Nanobody edits against a Parcubacteria DUF167 protein

The target is a DUF167 domain-containing protein from the Parcubacteria group.

Target sequence: MKEYRIKVLAEQKRESVERARDGRLLVSVNAKRVEGRANERARGLVAEFLSVPVCDVSIVRGHNLPTKTIRVRTA

Starting nanobody, numbered sequentially: QVQLVESGGGLVQAGDSLRLSCAASGRTSTLSRAGWFRQAPGKERERVASINLFLGTTDYADSVKGRFTISRDNAKRTLYLQMNTLKPEDTAVYYCAARDFRGRTYWGQGTQVTVSS

Here is the predicted structure of the unmutated complex.
Amino acid sequence: MKEYRIKVLAEQKRESVERARDGRLLVSVNAKRVEGRANERARGLVAEFLSVPVCDVSIVRGHNLPTKTIRVRTA
Amino acid sequence: QVQLVESGGGLVQAGDSLRLSCAASGRTSTLSRAGWFRQAPGKERERVASINLFLGTTDYADSVKGRFTISRDNAKRTLYLQMNTLKPEDTAVYYCAARDFRGRTYWGQGTQVTVSS
Repeated sequence: MKEYRIKVLAEQKRESVERARDGRLLVSVNAKRVEGRANERARGLVAEFLSVPVCDVSIVRGHNLPTKTIRVRTA
Repeated sequence: QVQLVESGGGLVQAGDSLRLSCAASGRTSTLSRAGWFRQAPGKERERVASINLFLGTTDYADSVKGRFTISRDNAKRTLYLQMNTLKPEDTAVYYCAARDFRGRTYWGQGTQVTVSS
């Protein structure tokens, strides 16, 4: 499994995923920044962007920070 | 909006190599996957090779494994297909394609590859 960096922007009107020049994914979610909601929605968008099941995307560090480390299982 | 333009096609003999290029312009940061497809006359378009633009993982059709290599240069926004040991059955129009985070697919105009025996 490899680890990757993402940046999550919560409470956005439009949702999106973009590849940043610094190698992170920039993930804009509509979800509120409370009770893990933004994190769960970000996992969903990242999984869809990468074409992997959501259960194969986990946040392993930075749960309470905008910049997070994820682990992705690939086939 | 993303535009894709292929180049590098041509007429070659069996056993030759060619490298195709696909230049991308527009908002390419939203793209998740890119790849090459081909369509021979009278046949359905088929996937040749793809690359996940974030993970870097690649996938190939069985008919081209070991002969074709997909690669990219992010700084130039260019996707490549190195085609070695070409066969007459590789004759087709080759298309570059890319997919964004919403699942929308963008296509180039196609470039003809003809392999004579």

All structures and binding effects here are computed estimates, with no experimental test behind them.

Incorporating F101W/G103M in CDR3 is predicted to boost affinity over the starting design. Binder F101 rests against target S16 and F49, and the larger tryptophan also reaches V17, L45 and E48, which probably helps. Binder position 103 has no steady contact either way, while neighboring R102 gains a salt bridge to target E48. This variant becomes the reference, the design each step builds on until another replaces it.

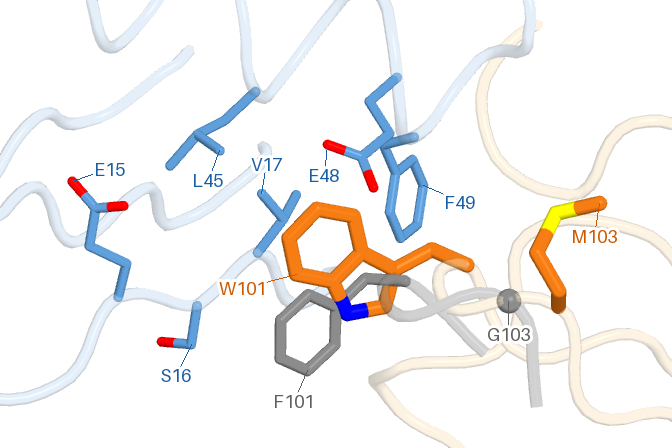
F101W/G103M near target S16, V17, L45, E48 and F49, with old side chains gray, new ones orange and target residues blue. In every panel, a dashed line is a polar contact in that particular model; the text follows the consensus of the predictions, so the two can differ.

Engagement of the target by the L31I/T57I variant is expected to intensify. In CDR1, I31 keeps leucine's backbone hydrogen bond to target R19. In CDR2, I57 reaches target T74 where threonine has no steady partner, a plausible source of the gain. Binder T30 loses target E18, but framework R72 no longer sits near the like-charged target R19. Both edits carry forward.

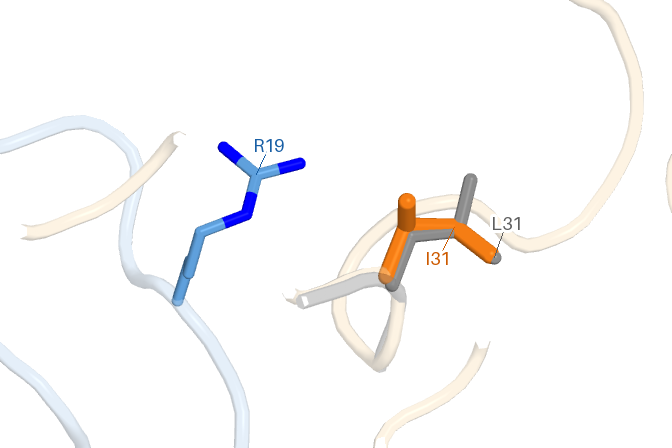
L31I beside target R19.

For S29Y/S32Y, the predicted consequence for complex formation is a large loss. In the reference's CDR1, S29 hydrogen-bonds to target E18 and the R19 backbone, and S32 lies against target F49. The variant cannot be placed reliably, perhaps because these sites lack room for tyrosines.

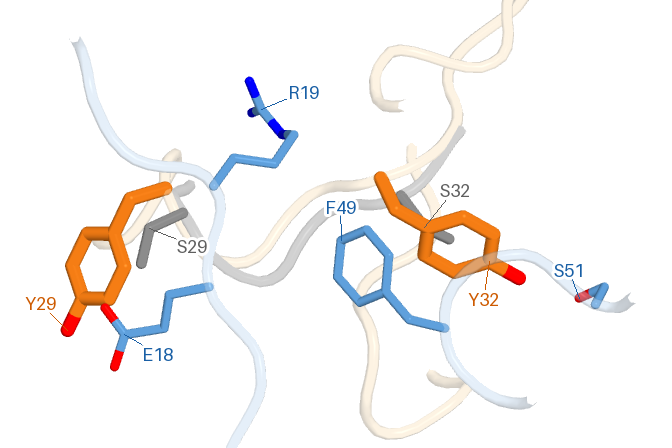
S29Y/S32Y overlaid on the reference pose, near target E18, R19 and F49.

Looking at I31P/S32T/F54Y/L55P, the computed binding verdict is strongly unfavorable. The reference sets CDR2 residues F54 and L55 on a hydrophobic patch including target Y4, L25, L50 and V72. No dependable binding mode emerges for the variant. Proline restricts the backbone and removes its NH donor, so either loop may be distorted.

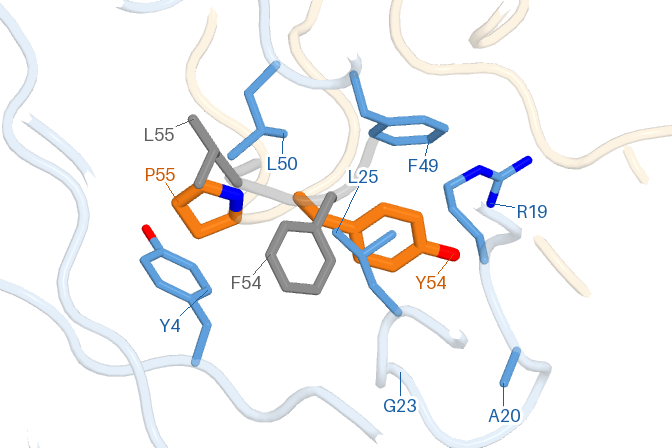
F54Y/L55P overlaid on the reference pose, near target Y4, L25 and L50.

With S29G/L53P included, the binder is expected to badly underperform the reference. Glycine removes the serine hydroxyl available to target E18, and proline replaces the CDR2 leucine lying against target R19. The variant's placement is uncertain, so disturbed loop shape is only a possible explanation.

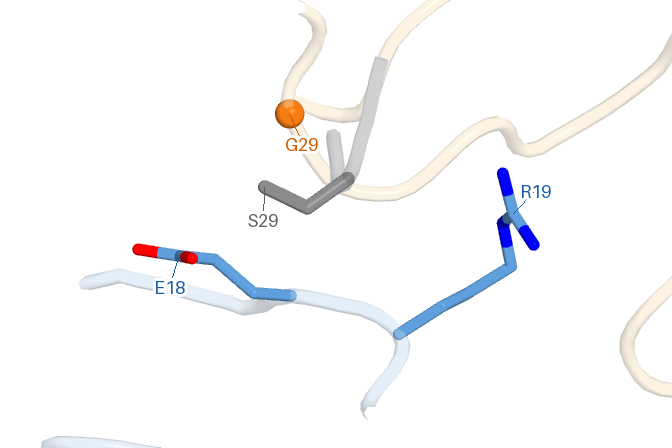
S29G overlaid on the reference pose, beside target E18 and R19.

The model says S32G/F54I/M103G/T105I greatly weakens the interface. Binder I54 keeps target Y4 and L50 but trades R24 and L25 for R19 and F49, suggesting that a branched chain sits differently from the ring. Binder G32 only grazes target F49, and L53 loses target R19. Neither edited CDR3 position has a steady contact before or after.

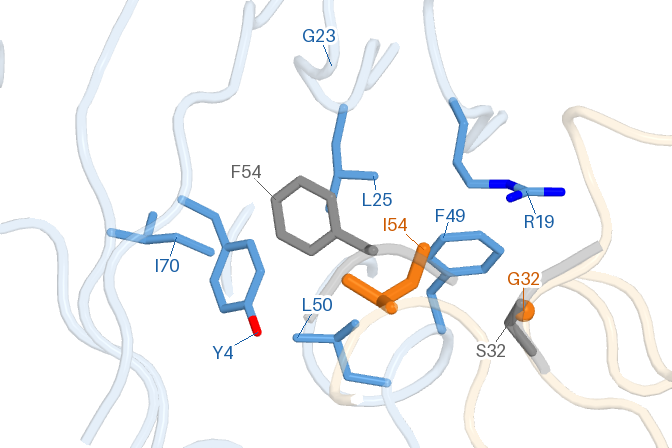
F54I/S32G near target Y4, R19, L25, F49 and L50.

Incorporating S32G/R33V/N52R/G56D is predicted to raise affinity. In CDR2, N52 only brushes target L50, whereas the longer R52 lies against target S51 and hydrogen-bonds to its backbone, which may explain the gain. Binder G32 and V33 touch the target lightly, and D56, like the glycine before it, has no steady partner. Binder T30 regains target E18 and F54 adds target R19, although R102 loses its salt bridge. All four edits enter the reference.

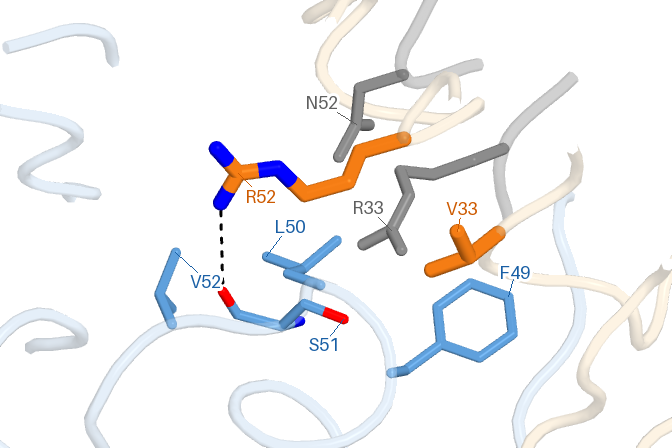
N52R/R33V near target F49, L50 and S51.

With S29D/T30S in CDR1, predicted engagement wanes sharply. D29 keeps the backbone pairing with target R19 and adds a salt bridge there, but loses the hydrogen bond to target E18. S30 only skims E18, where threonine makes firmer contact. A carboxylate near that glutamate may cost more than the salt bridge returns.

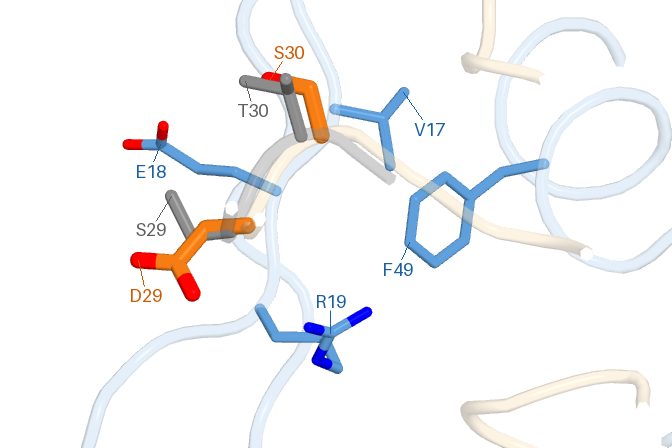
S29D/T30S near target V17, E18 and R19.

For T28A/F54L, the computed consequence is a large loss of binding. In CDR1, A28 preserves the backbone hydrogen bond to target R19. Binder L54 holds target Y4, L25 and L50 but gives up R19 and R24, so leucine probably covers too little of this patch.

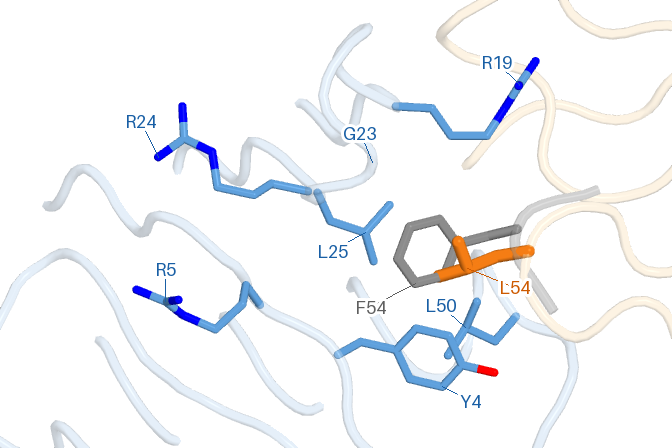
F54L near target Y4, R19, R24, L25 and L50.

On T30Y/L55F, the predicted binding verdict is very unfavorable. Binder Y30 keeps target E18, now with a hydrogen bond, and adds V17. Binder F55 retains leucine's partners and adds target T74. Apart from F54 losing target R19, the contacts do little to explain the result.

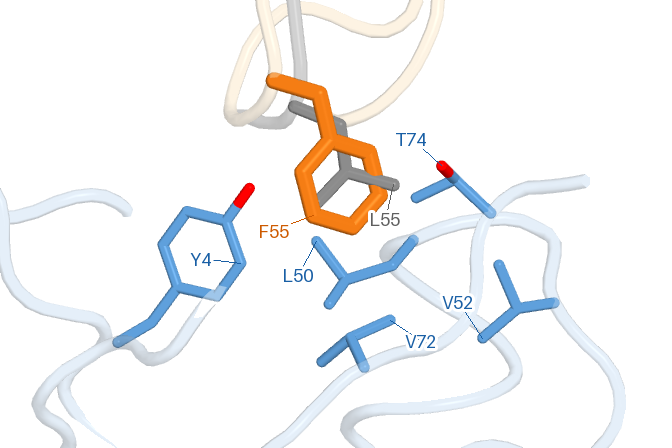
L55F near target Y4, L50, V72 and T74.

Carrying G32F/F54L, the binder is expected to fall far behind the reference. A ring replaces the glycine beside target F49, while the CDR2 side chain spanning target Y4, L25 and L50 shrinks. The complex is too uncertain to show which matters more.

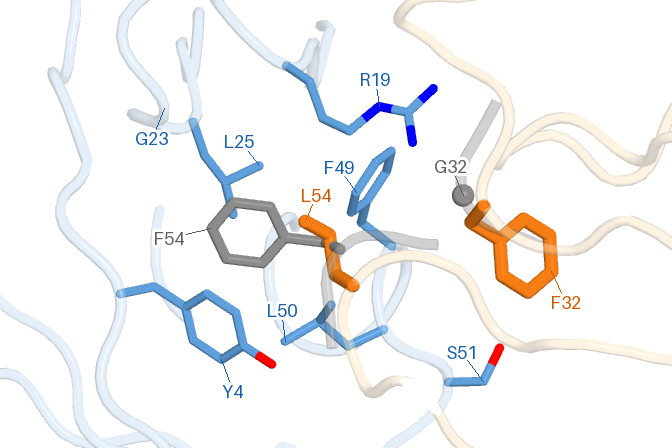
F54L/G32F near target Y4, L25, F49 and L50.

In the model, S29Y/R52I/L53Q/L55V severely weakens the interface. The edits replace the binder's hydrogen-bond partners for target E18 and S51, along with the leucines against target R19 and the hydrophobic patch. With no trustworthy arrangement for the variant, the cause stays unresolved.

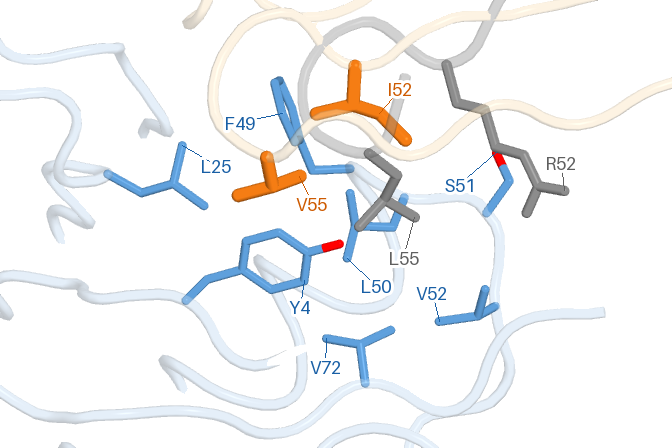
L55V/R52I near target Y4, L50, S51 and V72.

Incorporating G32F/L55F is predicted to reduce affinity greatly. Binder F32 meets target F49 more fully than glycine does, but F55 loses target V72. Binder R52 and I57 also let go of target S51 and T74, suggesting that the added bulk unseats CDR2.

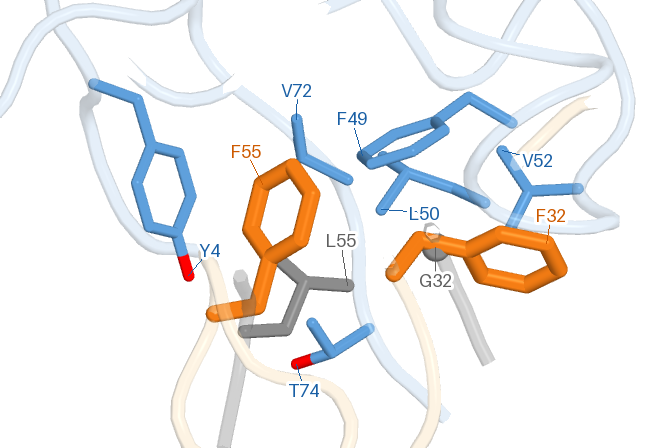
L55F/G32F near target Y4, F49, L50 and V72.

Engagement by the R52Y/M103V variant is expected to drop steeply. Binder R52 holds target S51, and in the current reference M103 leans on target E48. Neither replacement finds a steady partner, so long, flexible side chains may suit both sites.

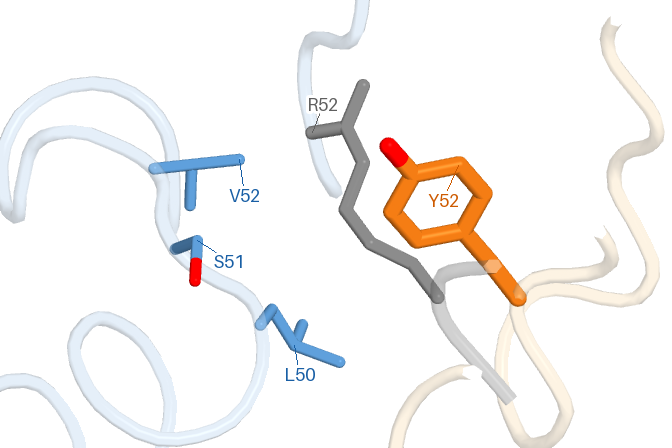
R52Y beside target L50, S51 and V52.

For V33Y/R52L/L55F/W101Q, the modeled consequence for binding is a heavy loss. The nanobody shifts, bringing Y33 and L52 to target T74 and taking F55 off target V72. Binder Q101 finds hydrogen bonds at target F49 and S51 but lacks tryptophan's reach to V17 and L45. The new bonds apparently cannot replace those lost between CDR1 and target E18 and R19.

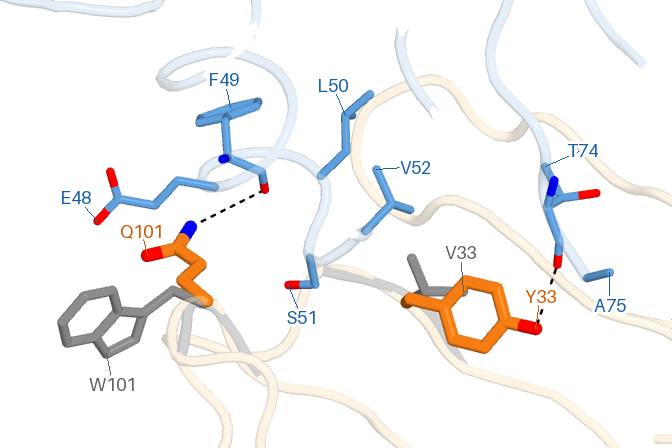
W101Q/V33Y near target E48, F49, S51 and T74, with the old binder overlaid on the new pose.

Looking at T30W/I31Q/F54V/L55I, the computed binding verdict is strongly negative. In the reference, T30 and I31 meet target E18 and R19, while F54 and L55 cover the hydrophobic patch. The variant has no reliable placement, and both a crowded CDR1 and poorly fitting beta-branched residues in CDR2 are plausible causes.

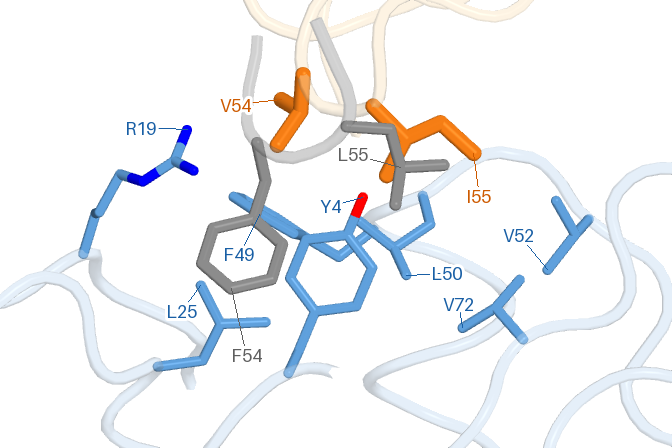
F54V/L55I near target Y4, L25, L50 and V72.

With R52W/R99Y included, the binder is predicted to trail the reference by a wide margin. Both arginines, one in CDR2 and one in CDR3, hydrogen-bond to target S51. W52 bonds to the target L50 backbone instead and Y99 has no steady partner, so releasing S51 is the likely cost.

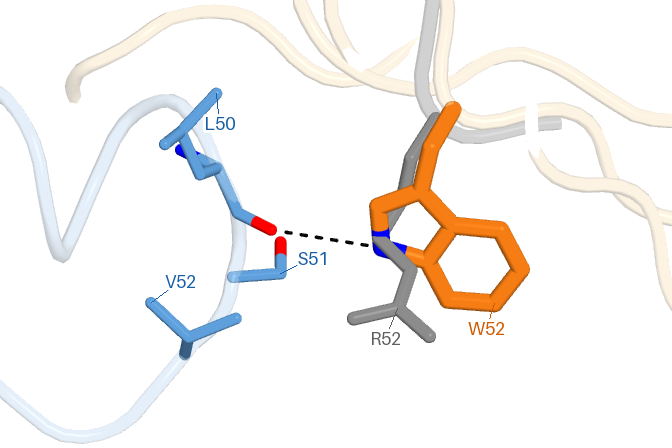
R52W beside target L50, S51 and V52.

The model says T30L/G32N/L53F/R99S leaves the interface much weaker. Binder L30 and F53 keep target E18 and R19 respectively, and N32 adds a hydrogen bond to the target F49 backbone. However, S99 loses target S51 and binder R52 switches to target L50, again suggesting that the hold on S51 matters.

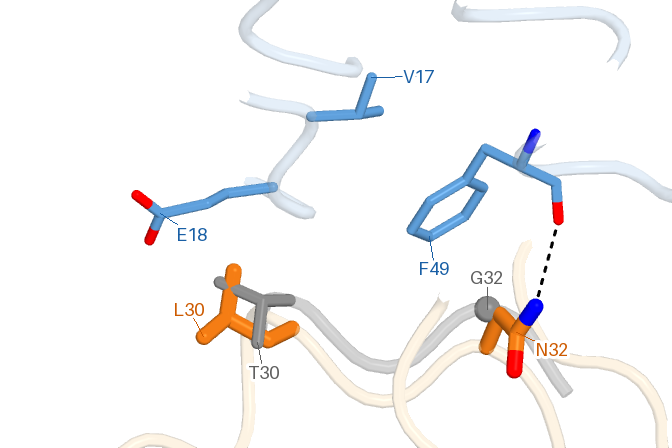
T30L/G32N near target V17, E18 and F49.

Incorporating I31V/L53D is predicted to cut affinity sharply. Binder V31 loses the backbone hydrogen bond to target R19 and only brushes F49. Binder D53 forms no salt bridge with R19 and loses leucine's contact there, suggesting that this spot favors nonpolar contact with the arginine over an opposite charge.

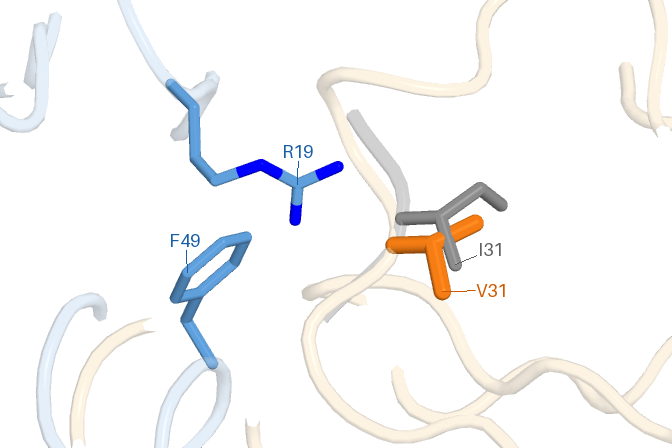
I31V near target R19 and F49.

The best design overall carries L31I/S32G/R33V/N52R/G56D/T57I/F101W/G103M. Its interface is confidently modeled, and it is predicted to bind far better than the starting nanobody.

Final sequence: QVQLVESGGGLVQAGDSLRLSCAASGRTSTIGVAGWFRQAPGKERERVASIRLFLDITDYADSVKGRFTISRDNAKRTLYLQMNTLKPEDTAVYYCAARDWRMRTYWGQGTQVTVSS

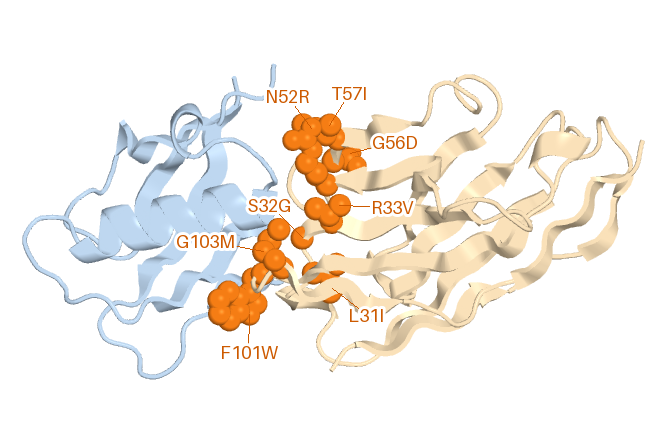
The final complex, with the target pale blue, the binder pale orange and side chains that differ from the start as orange spheres.

No edit is tested alone, so preferences at single positions are inferences. The predictions favor a compact CDR1, with backbone hydrogen bonds from binder positions 28, 29 and 31 to target R19, small polar S29 and T30 beside target E18, and glycine or serine at 32. In CDR2 they favor L53 against target R19, aromatic F54 and aliphatic L55 on the hydrophobic patch, and I57 at target T74. They also favor binder R52 and R99 as long hydrogen-bond donors to target S51, the broad ring of W101 across target V17, L45 and F49, and flexible M103 at target E48.

The predictions argue against prolines in the contacting parts of CDR1 and CDR2, bulky residues at binder positions 29, 30 and 32, aspartate at 29 or 53, and replacing F54 or L55. They do not favor new contacts that come at the expense of the hydrogen bonds to target E18, R19 and S51.